Changing an antibody Fv against an AsnC family regulator

The target, an AsnC family transcriptional regulator from Rhodovulum (possibly one domain of it): MSTCVFVQLRCRPGKTYEVAEDIVLRELHSELYSTSGVYDLLLKLYIPEGEDVGKFINDRLLDIPGIERSLTTLTFKAF

The starting Fv, numbered sequentially along each chain: VH: EVQLQQSGPELEKPGASVKISCKASGYDITSSSVNWVKQSNGKSLEWIGNIFTPLDYVSYNQKFKGRATLTVDKSSSTAYMQLKSLTSEDSAVYYCARREFDAYGRHYWGQGTTLTVSS VL: DIQMTQSPASLSASVGETVTITCRASKNVKKSLAWYQQKQGKSPQLLVYNANYLGEGVPSRFSGSGSGTQFSLKINSLQPEDFGSYYCQHDYYGPRTFGGGTKLEIK

Co-folded model of the target and the binder:
């Protein structure tokens, strides 16, 4: 069973759409949004059961050029 | 249930254009990407491109850039792949696919559309 | 672009045998590799994603392994329904590409 997590990304000024295009090509996300506030993008991800969540995100997502900061939110129960 | 239903077989002459449709049901096509894949001779698979409507983003395999055009009609939940200036080398089966994973690790493929280009 | 080199191009095996198909990427794709099975006249179907996770409904006799540039698909105890074509594909960074395919035939 996959684990649902949310990742918020802050991108270097002017790079948000380039980062989003790279995410789209990797097809890691279930949902992807641009957002207002401190972060620029919000991703919904399903991570394979048994994976180290931090390592998965770092290895598969955070090497995209233009990402300055990330925040991962784990989920426990969907209602 | 998620389904991708493609238009039927096409027979065209060299130099013509063709437009293949891929109708999505069971999910919101305007919030995910649609991939197009060509299969030649029942063997070789080639990625044609990807369209992601939320960003107005289309990425093409360089081999098809300029001849292939990917679009989505949001009101009908239908993706289209248009291929211009057809040659016999374009004779193939063309697939649309949704490749983002759901919670169950599933991809979804259309049934394929056969294109025959002959004099 | 990342090139995928798949081997062997064809393979003959008997029911009950175990076979292994390999795929090499020209650049590090981490674990962003999928395996597809295609029966004649049908669309490709997902077998393995993220290098080693089985798609829904895929029998446990299939297993994927590898990371980086070297990947394998193993099929234990072949069944009649396993004959067909197999493809690897990366979905890491940039335009994605397929391996050349492996046709698995009855010996």
């Amino acid at each position: 069973m996959s684990t649902c997590v949310f990742v918020q990304l802050r991108c270097r000024p002017g790079k948000t759409y380039e980062v989003a295009e790279d995410i789209v090509l990797r097809e890691l996300h279930s949902e992807l949004y641009s957002t207002s506030g401190v972060y620029d993008l919000l991703l919904k991800l399903y991570i394979p059961e048994g994976e180290d969540v931090g390592k998965f995100i770092n290895d598969r997502l955070l090497d995209i050029p233009g990402i300055e900061r990330s925040l991962t939110t784990l989920t426990f129960k969907a209602f | 249930e998620v389904q991708l239903q493609q238009s039927g077989p096409e027979l065209e002459k060299p130099g013509a254009s063709v437009k293949i449709s891929c109708k999505a049901s069971g999910y919101d096509i305007t919030s995910s990407s649609v991939n197009w894949v060509k299969q030649s001779n029942g063997k070789s698979l080639e990625w044609i491109g990807n369209i992601f409507t939320p960003l107005d983003y289309v990425s093409y395999n360089q081999k098809f850039k300029g001849r292939a055009t990917l679009t989505v009609d949001k009101s009908s939940s239908t993706a289209y792949m248009q291929l211009k200036s057809l040659t016999s080398e374009d004779s193939a089966v063309y697939y649309c696919a949704r490749r983002e994973f759901d919670a169950y690790g599933r991809h979804y493929w259309g049934q394929g559309t056969t294109l025959t280009v002959s004099s | 672009d990342i090139q995928m080199t798949q081997s062997p191009a064809s393979l003959s095996a008997s029911v009950g045998e175990t076979v292994t198909i390999t795929c090499r990427a020209s650049k590090n794709v981490k674990k962003s590799l999928a395996w597809y099975q295609q029966k004649q006249g049908k669309s490709p179907q997902l077998l393995v994603y993220n290098a080693n996770y089985l798609g829904e409904g895929v029998p446990s006799r299939f297993s994927g392994s590898g990371s980086g540039t070297q990947f394998s698909l193993k099929i234990n105890s072949l069944q009649p329904e396993d004959f067909g074509s197999y493809y690897c594909q990366h979905d890491y960074y940039g335009p994605r590409t397929f391996g050349g395919g492996t046709k698995l035939e009855i010996k």

All structures and outcomes here are computed, not measured by experiment.

Q: Round 1 tries VL S32G + Y92P on the parent, the best design so far. S32 hydrogen-bonds to target R60, and Y92 to target D63. Claim: variant and parent are predicted to bind about equally. True or false?

A: True, so the parent stays. Both bonds go, but P92 packs on target R26 and R60, and VL Y93 bonds to the target's D59 backbone, perhaps compensating.

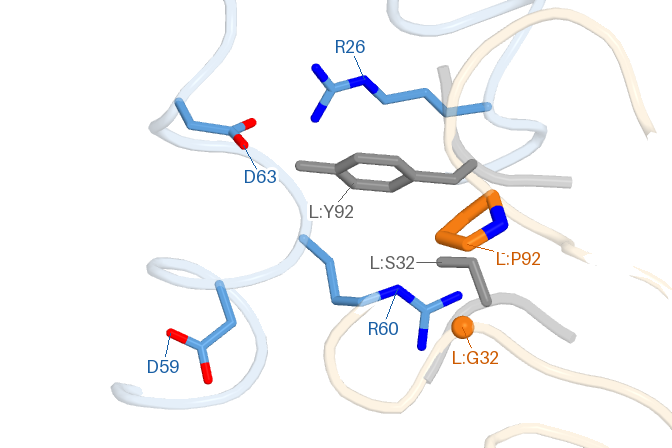
VL S32G + Y92P near target R26, D59, R60 and D63, with old side chains gray, new ones orange and the target blue. Only one of the repeated predictions is pictured each time, with dashes for its possible hydrogen bonds; the description keeps to bonds found in a majority of the models.

Q: Round 2 is VH S59F + E100L. S59 grazes target L25, and E100 packs on target E27. Can this variant out-bind the parent in the model?

A: No, it ties and is dropped. F59 covers target E21, V24 and L25, but L100 has no steady contact and VH Y57 loses L25. Packing seems merely redistributed.

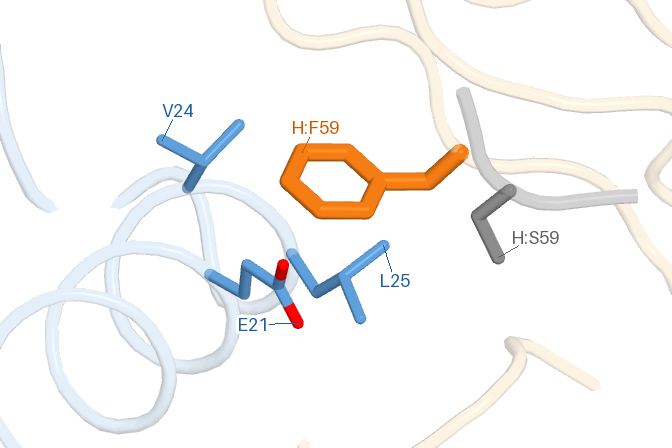
VH S59F with target E21, V24 and L25.

Q: In CDR-H3, VH D102 brushes target Y46 and A103 packs on it. Suppose D102L + A103F were present. Would predicted binding be poorer?

A: No, about as good, and the parent stays. L102 takes over Y46 and its backbone bonds to target S2, while F103 finds no lasting partner. The added hydrophobic bulk appears to buy little.

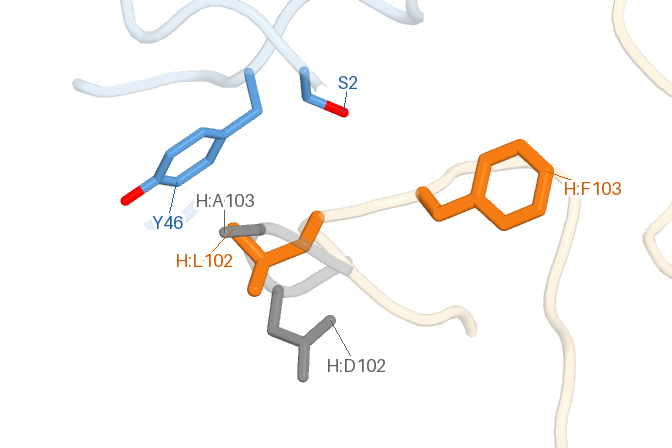
VH D102L + A103F with target S2 and Y46.

Q: Round 4 is VH A103N + VL K30H. A103 packs on target Y46; K30 bonds to the target's D59 backbone and forms a salt bridge with D63. Claim: predicted binding stays about equal. True or false?

A: False; the variant is predicted to bind better and becomes the parent. N103 only skims target S2, and H30 packs on D59. VH F101 gains target S30, and VH R99 trades its salt bridge with target E27 for a backbone bond. The interface may settle more favorably, but neither change can be credited alone.

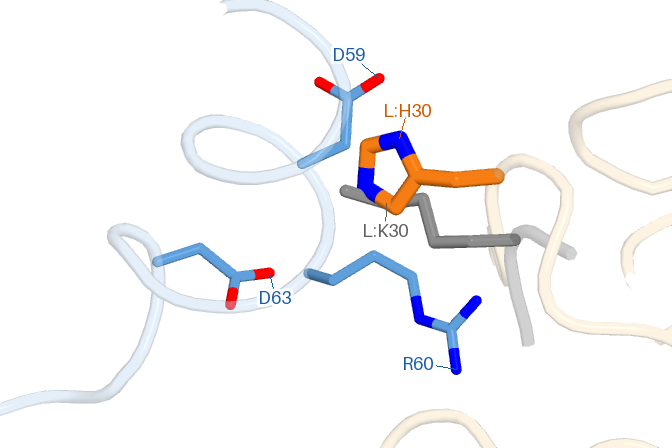
VL K30H with target D59, R60 and D63.

Q: VH N35 hydrogen-bonds to target E27, and VL Y49 lies lightly against target P48. Can VH N35F + VL Y49L out-bind the parent in the model?

A: No, it falls short and is discarded. The complex cannot be placed with confidence, so its contacts are unknown. Phenylalanine cannot donate a hydrogen bond to E27, which may contribute.

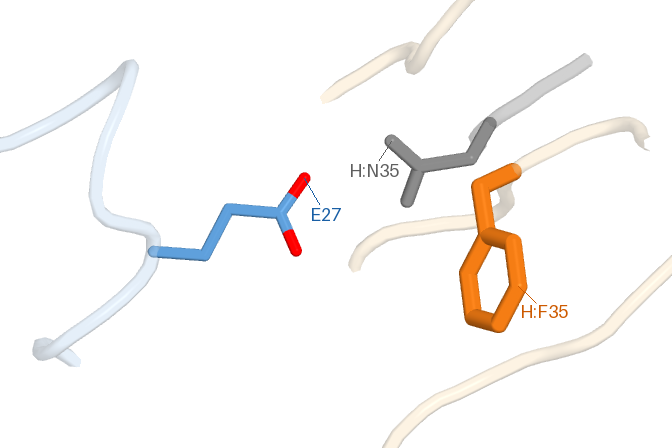
VH N35F with target E27.

Q: VH R99 bonds to the backbone of target E27. Suppose R99Y were present. Would predicted binding be poorer?

A: Yes, poorer, so the parent stays. Y99 makes no steady contact, VH N35 loses E27, and VL N50 loses target E51. A looser hold on the E27 loop is a likely cause.

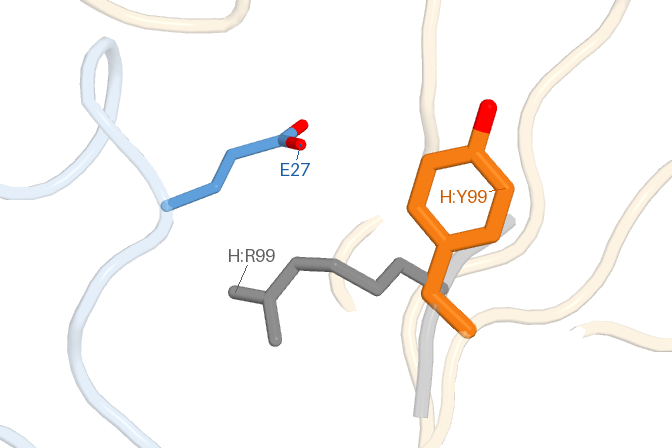
VH R99Y with target E27.

Q: Round 7 is VL H30R + G94V. H30 packs on target D59, and G94 hardly reaches target L25. Claim: variant and parent are predicted to bind about equally. True or false?

A: False; predicted binding is worse, and the pair is dropped. R30 forms a salt bridge with target D63 and V94 packs on L25. However, VH N50 loses target E27, and VL K31 and N50 lose target E51. The larger side chains may displace more than they add.

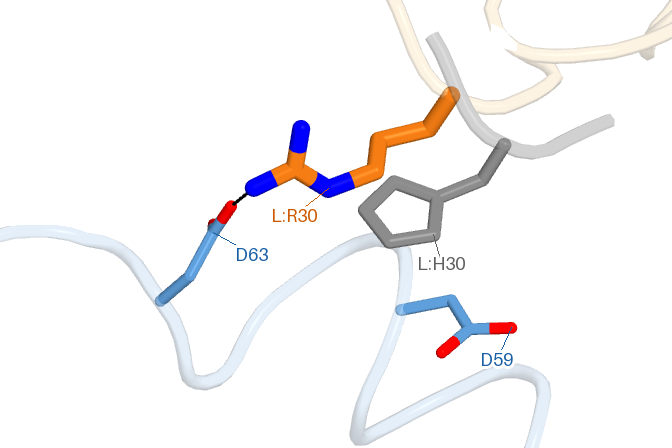
VL H30R with target D59 and D63.

Q: VH Y57, in CDR-H2, packs on E21 and V24 of a target helix. Can Y57W out-bind the parent in the model?

A: Yes, by a wide margin, and it becomes the parent. W57 keeps both contacts and adds target A20. VH S59 now packs on target L25, and VH N50 moves from target E27 to the L25 backbone. The broader indole ring probably covers this largely nonpolar helix face more fully.

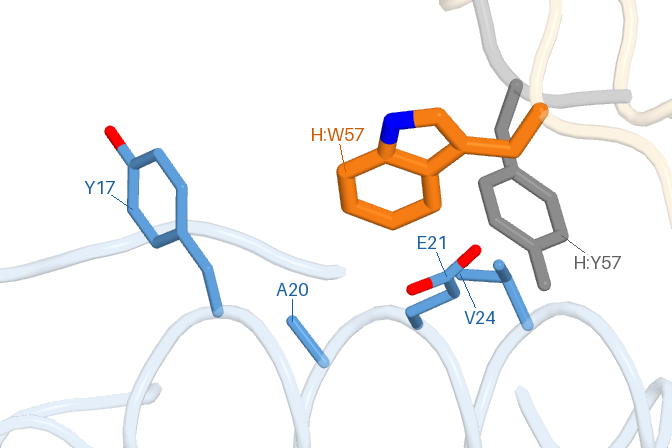
VH Y57W with target Y17, A20, E21 and V24.

Q: VH S33 packs on target E27, and VL Y92 bonds to target D63 and the D59 backbone. Suppose VH S33V + VL Y92K were present. Would predicted binding be poorer?

A: No, better, and both changes carry forward. V33 still packs on E27, while K92 keeps the backbone bond and forms a salt bridge with D63. Charge pairing and valine's extra nonpolar surface could each help; this round cannot separate them.

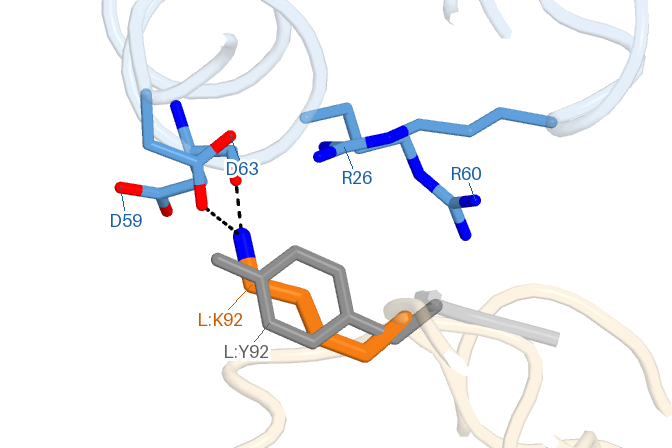
VL Y92K with target R26, D59, R60 and D63.

Q: Round 10 is VH N35K + VL D91Y. N35 bonds to target E27, and D91 forms a salt bridge with target R60. Claim: predicted binding stays about equal. True or false?

A: False; predicted binding is far worse, and the parent stays. K35 pairs with E27, but Y91 only brushes target L25 and R26. VH V33 loses E27 and VH W57 loses target V24. Removing R60's charge partner, crowding E27, or both could be responsible.

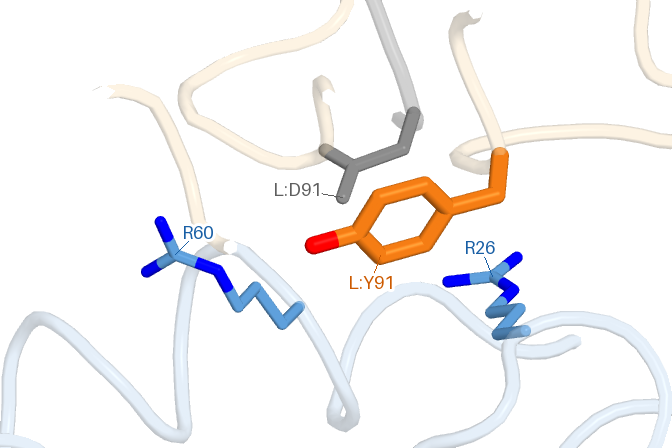
VL D91Y with target R26 and R60.

Q: VH R99 still bonds to the backbone of target E27. Can R99M out-bind the parent in the model?

A: No, it falls far short and is discarded. M99 scarcely meets E27, and VH Y104 loses its bond to the target's Y46 backbone. Methionine apparently supplies neither arginine's hydrogen bond nor enough packing to replace it.

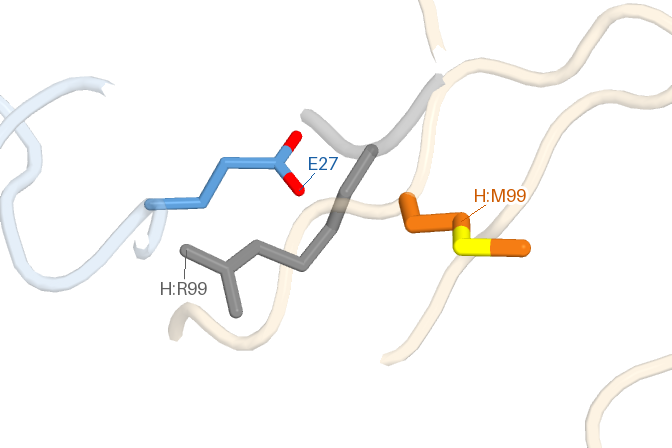
VH R99M with target E27, the old binder laid onto the new pose.

Q: VH Y104 bonds to the target's Y46 backbone and packs on F56. VL N50 packs on target P48 and bonds to E51 and R60. Suppose VH Y104D + VL N50Y were present. Would predicted binding be poorer?

A: No, about as good, and the parent stays. D104 just grazes Y46, while Y50 packs on E51, F56 and R60. One tyrosine may stand in for the other at F56.

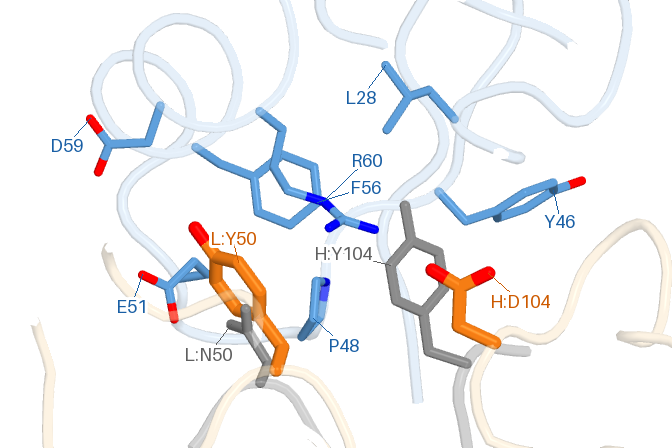
VH Y104D + VL N50Y with target L28, Y46, P48, E51, F56, D59 and R60.

Q: Round 13 tries VH R99Y on the current parent, where R99 bonds to the target's E27 backbone. Claim: the two are predicted to bind about equally. True or false?

A: True, and arginine stays. Unlike in round 6, Y99 packs on E27, though VH Y104 loses target F56. Packing can apparently replace the bond when the surroundings let the ring reach E27.

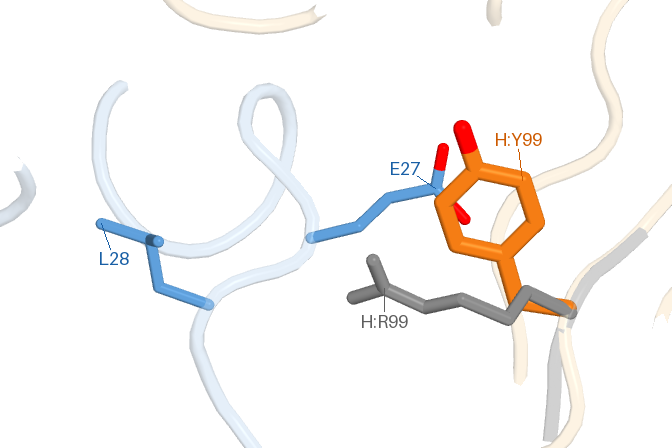
VH R99Y with target E27 and L28.

Q: VH V58 has only glancing contact with target E21 and L25. Can V58T out-bind the parent in the model?

A: No, it ties and is dropped. T58 is similar in shape and equally peripheral, which probably explains the tie.

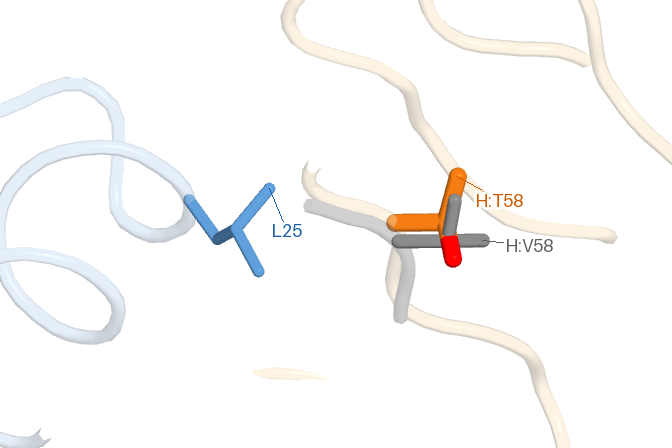
VH V58T with target L25.

Q: VH W57 packs on target A20, E21, V24 and L25, and VL S32 bonds to target R60. Suppose VH W57D + VL S32E were present. Would predicted binding be poorer?

A: Yes, poorer, so the parent stays. D57 gives up A20 and V24 and puts a negative charge beside E21. E32 forms a salt bridge with R60, but VL D91 loses its own, as does VL R96 with target E27. Lost helix coverage and repulsion probably contribute.

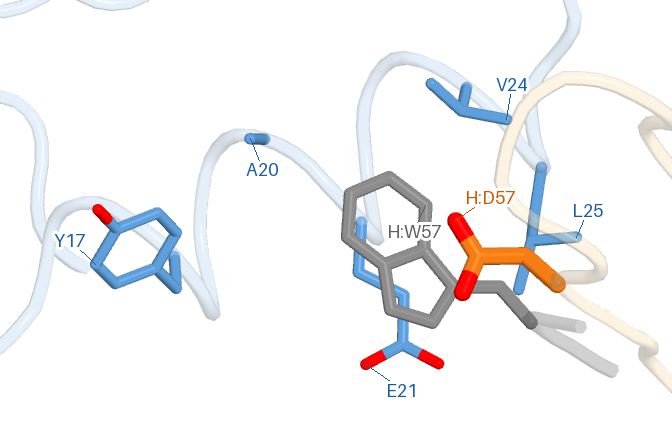
VH W57D with target Y17, A20, E21, V24 and L25.

Q: Framework residue VL Y49 packs on target P48. Claim: the Y49V variant and the parent are predicted to bind about equally. True or false?

A: True, and the parent stays. V49 has no steady contact, and VL Y53 swaps backbone bonds with target E49 and E51 for one with M1. This edge of the interface seems adaptable.

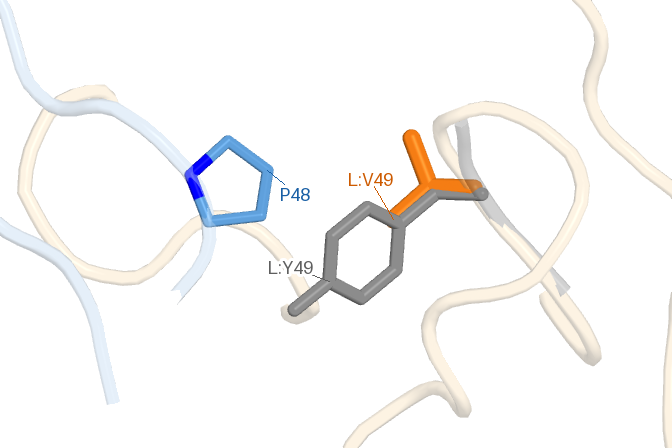
VL Y49V with target P48.

Q: VL H30 packs on target D59, while VL N50 packs on target P48 and bonds to E51 and R60. Can VL H30R + N50W out-bind the parent in the model?

A: No, it falls far short and is discarded. R30 forms salt bridges with D59 and D63, and W50 packs on target F56, D59 and R60. Across the interface, VH W57 loses target E21 and L25. The added bulk may tilt the Fv away from that helix.

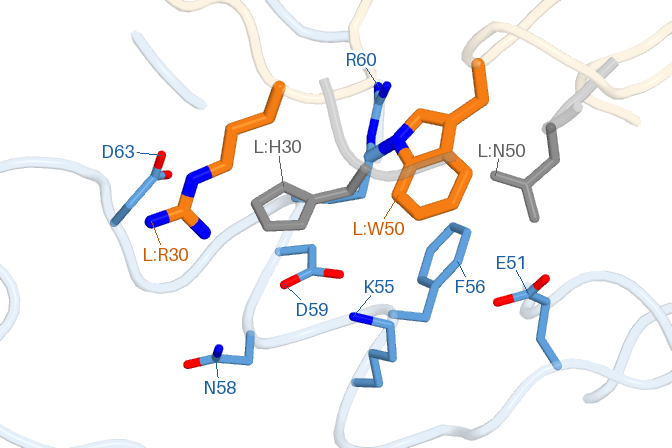
VL H30R + N50W with target E51, K55, F56, N58, D59, R60 and D63.

The best design comes from round 9 and carries VH S33V + Y57W + A103N and VL K30H + Y92K. It is predicted to bind far better than the start, with a confidently modelled interface.

Its sequence: VH: EVQLQQSGPELEKPGASVKISCKASGYDITSSVVNWVKQSNGKSLEWIGNIFTPLDWVSYNQKFKGRATLTVDKSSSTAYMQLKSLTSEDSAVYYCARREFDNYGRHYWGQGTTLTVSS VL: DIQMTQSPASLSASVGETVTITCRASKNVHKSLAWYQQKQGKSPQLLVYNANYLGEGVPSRFSGSGSGTQFSLKINSLQPEDFGSYYCQHDKYGPRTFGGGTKLEIK

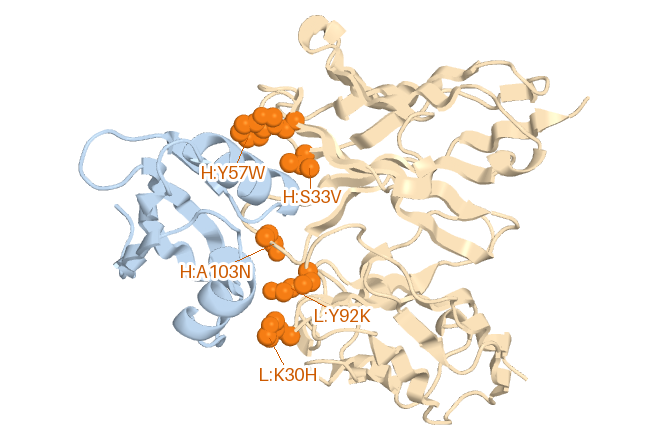
The final complex, with the target pale blue, the binder pale orange and side chains that differ from the start as orange spheres.

The predictions favor a broad aromatic at VH 57, covering target A20, E21, V24 and L25; tryptophan there is the only gain traced to a single change. Around target E27, they favor keeping hydrogen-bond donors at VH N35, VH R99 and VL R96, with compact VH V33 alongside. Tyrosine at VH 99 is tolerated only in the parent where it packs on E27.

On the target's D59 to D63 stretch, the favored design matches charges, VL D91 with R60 and VL K92 with D63, and rests VL H30 on D59. VL K31, N50 and Y53 supply polar partners for target E51. VH 58 and VL 49 appear more forgiving.

The predictions disfavor methionine at VH 99. With less certainty, since these changes come in pairs, they also disfavor an acid at VH 57, larger residues at VH 35, arginine at VL 30, tryptophan at VL 50 and loss of the acid at VL 91. A new salt bridge is no assurance of better predicted binding when established contacts are lost along with it.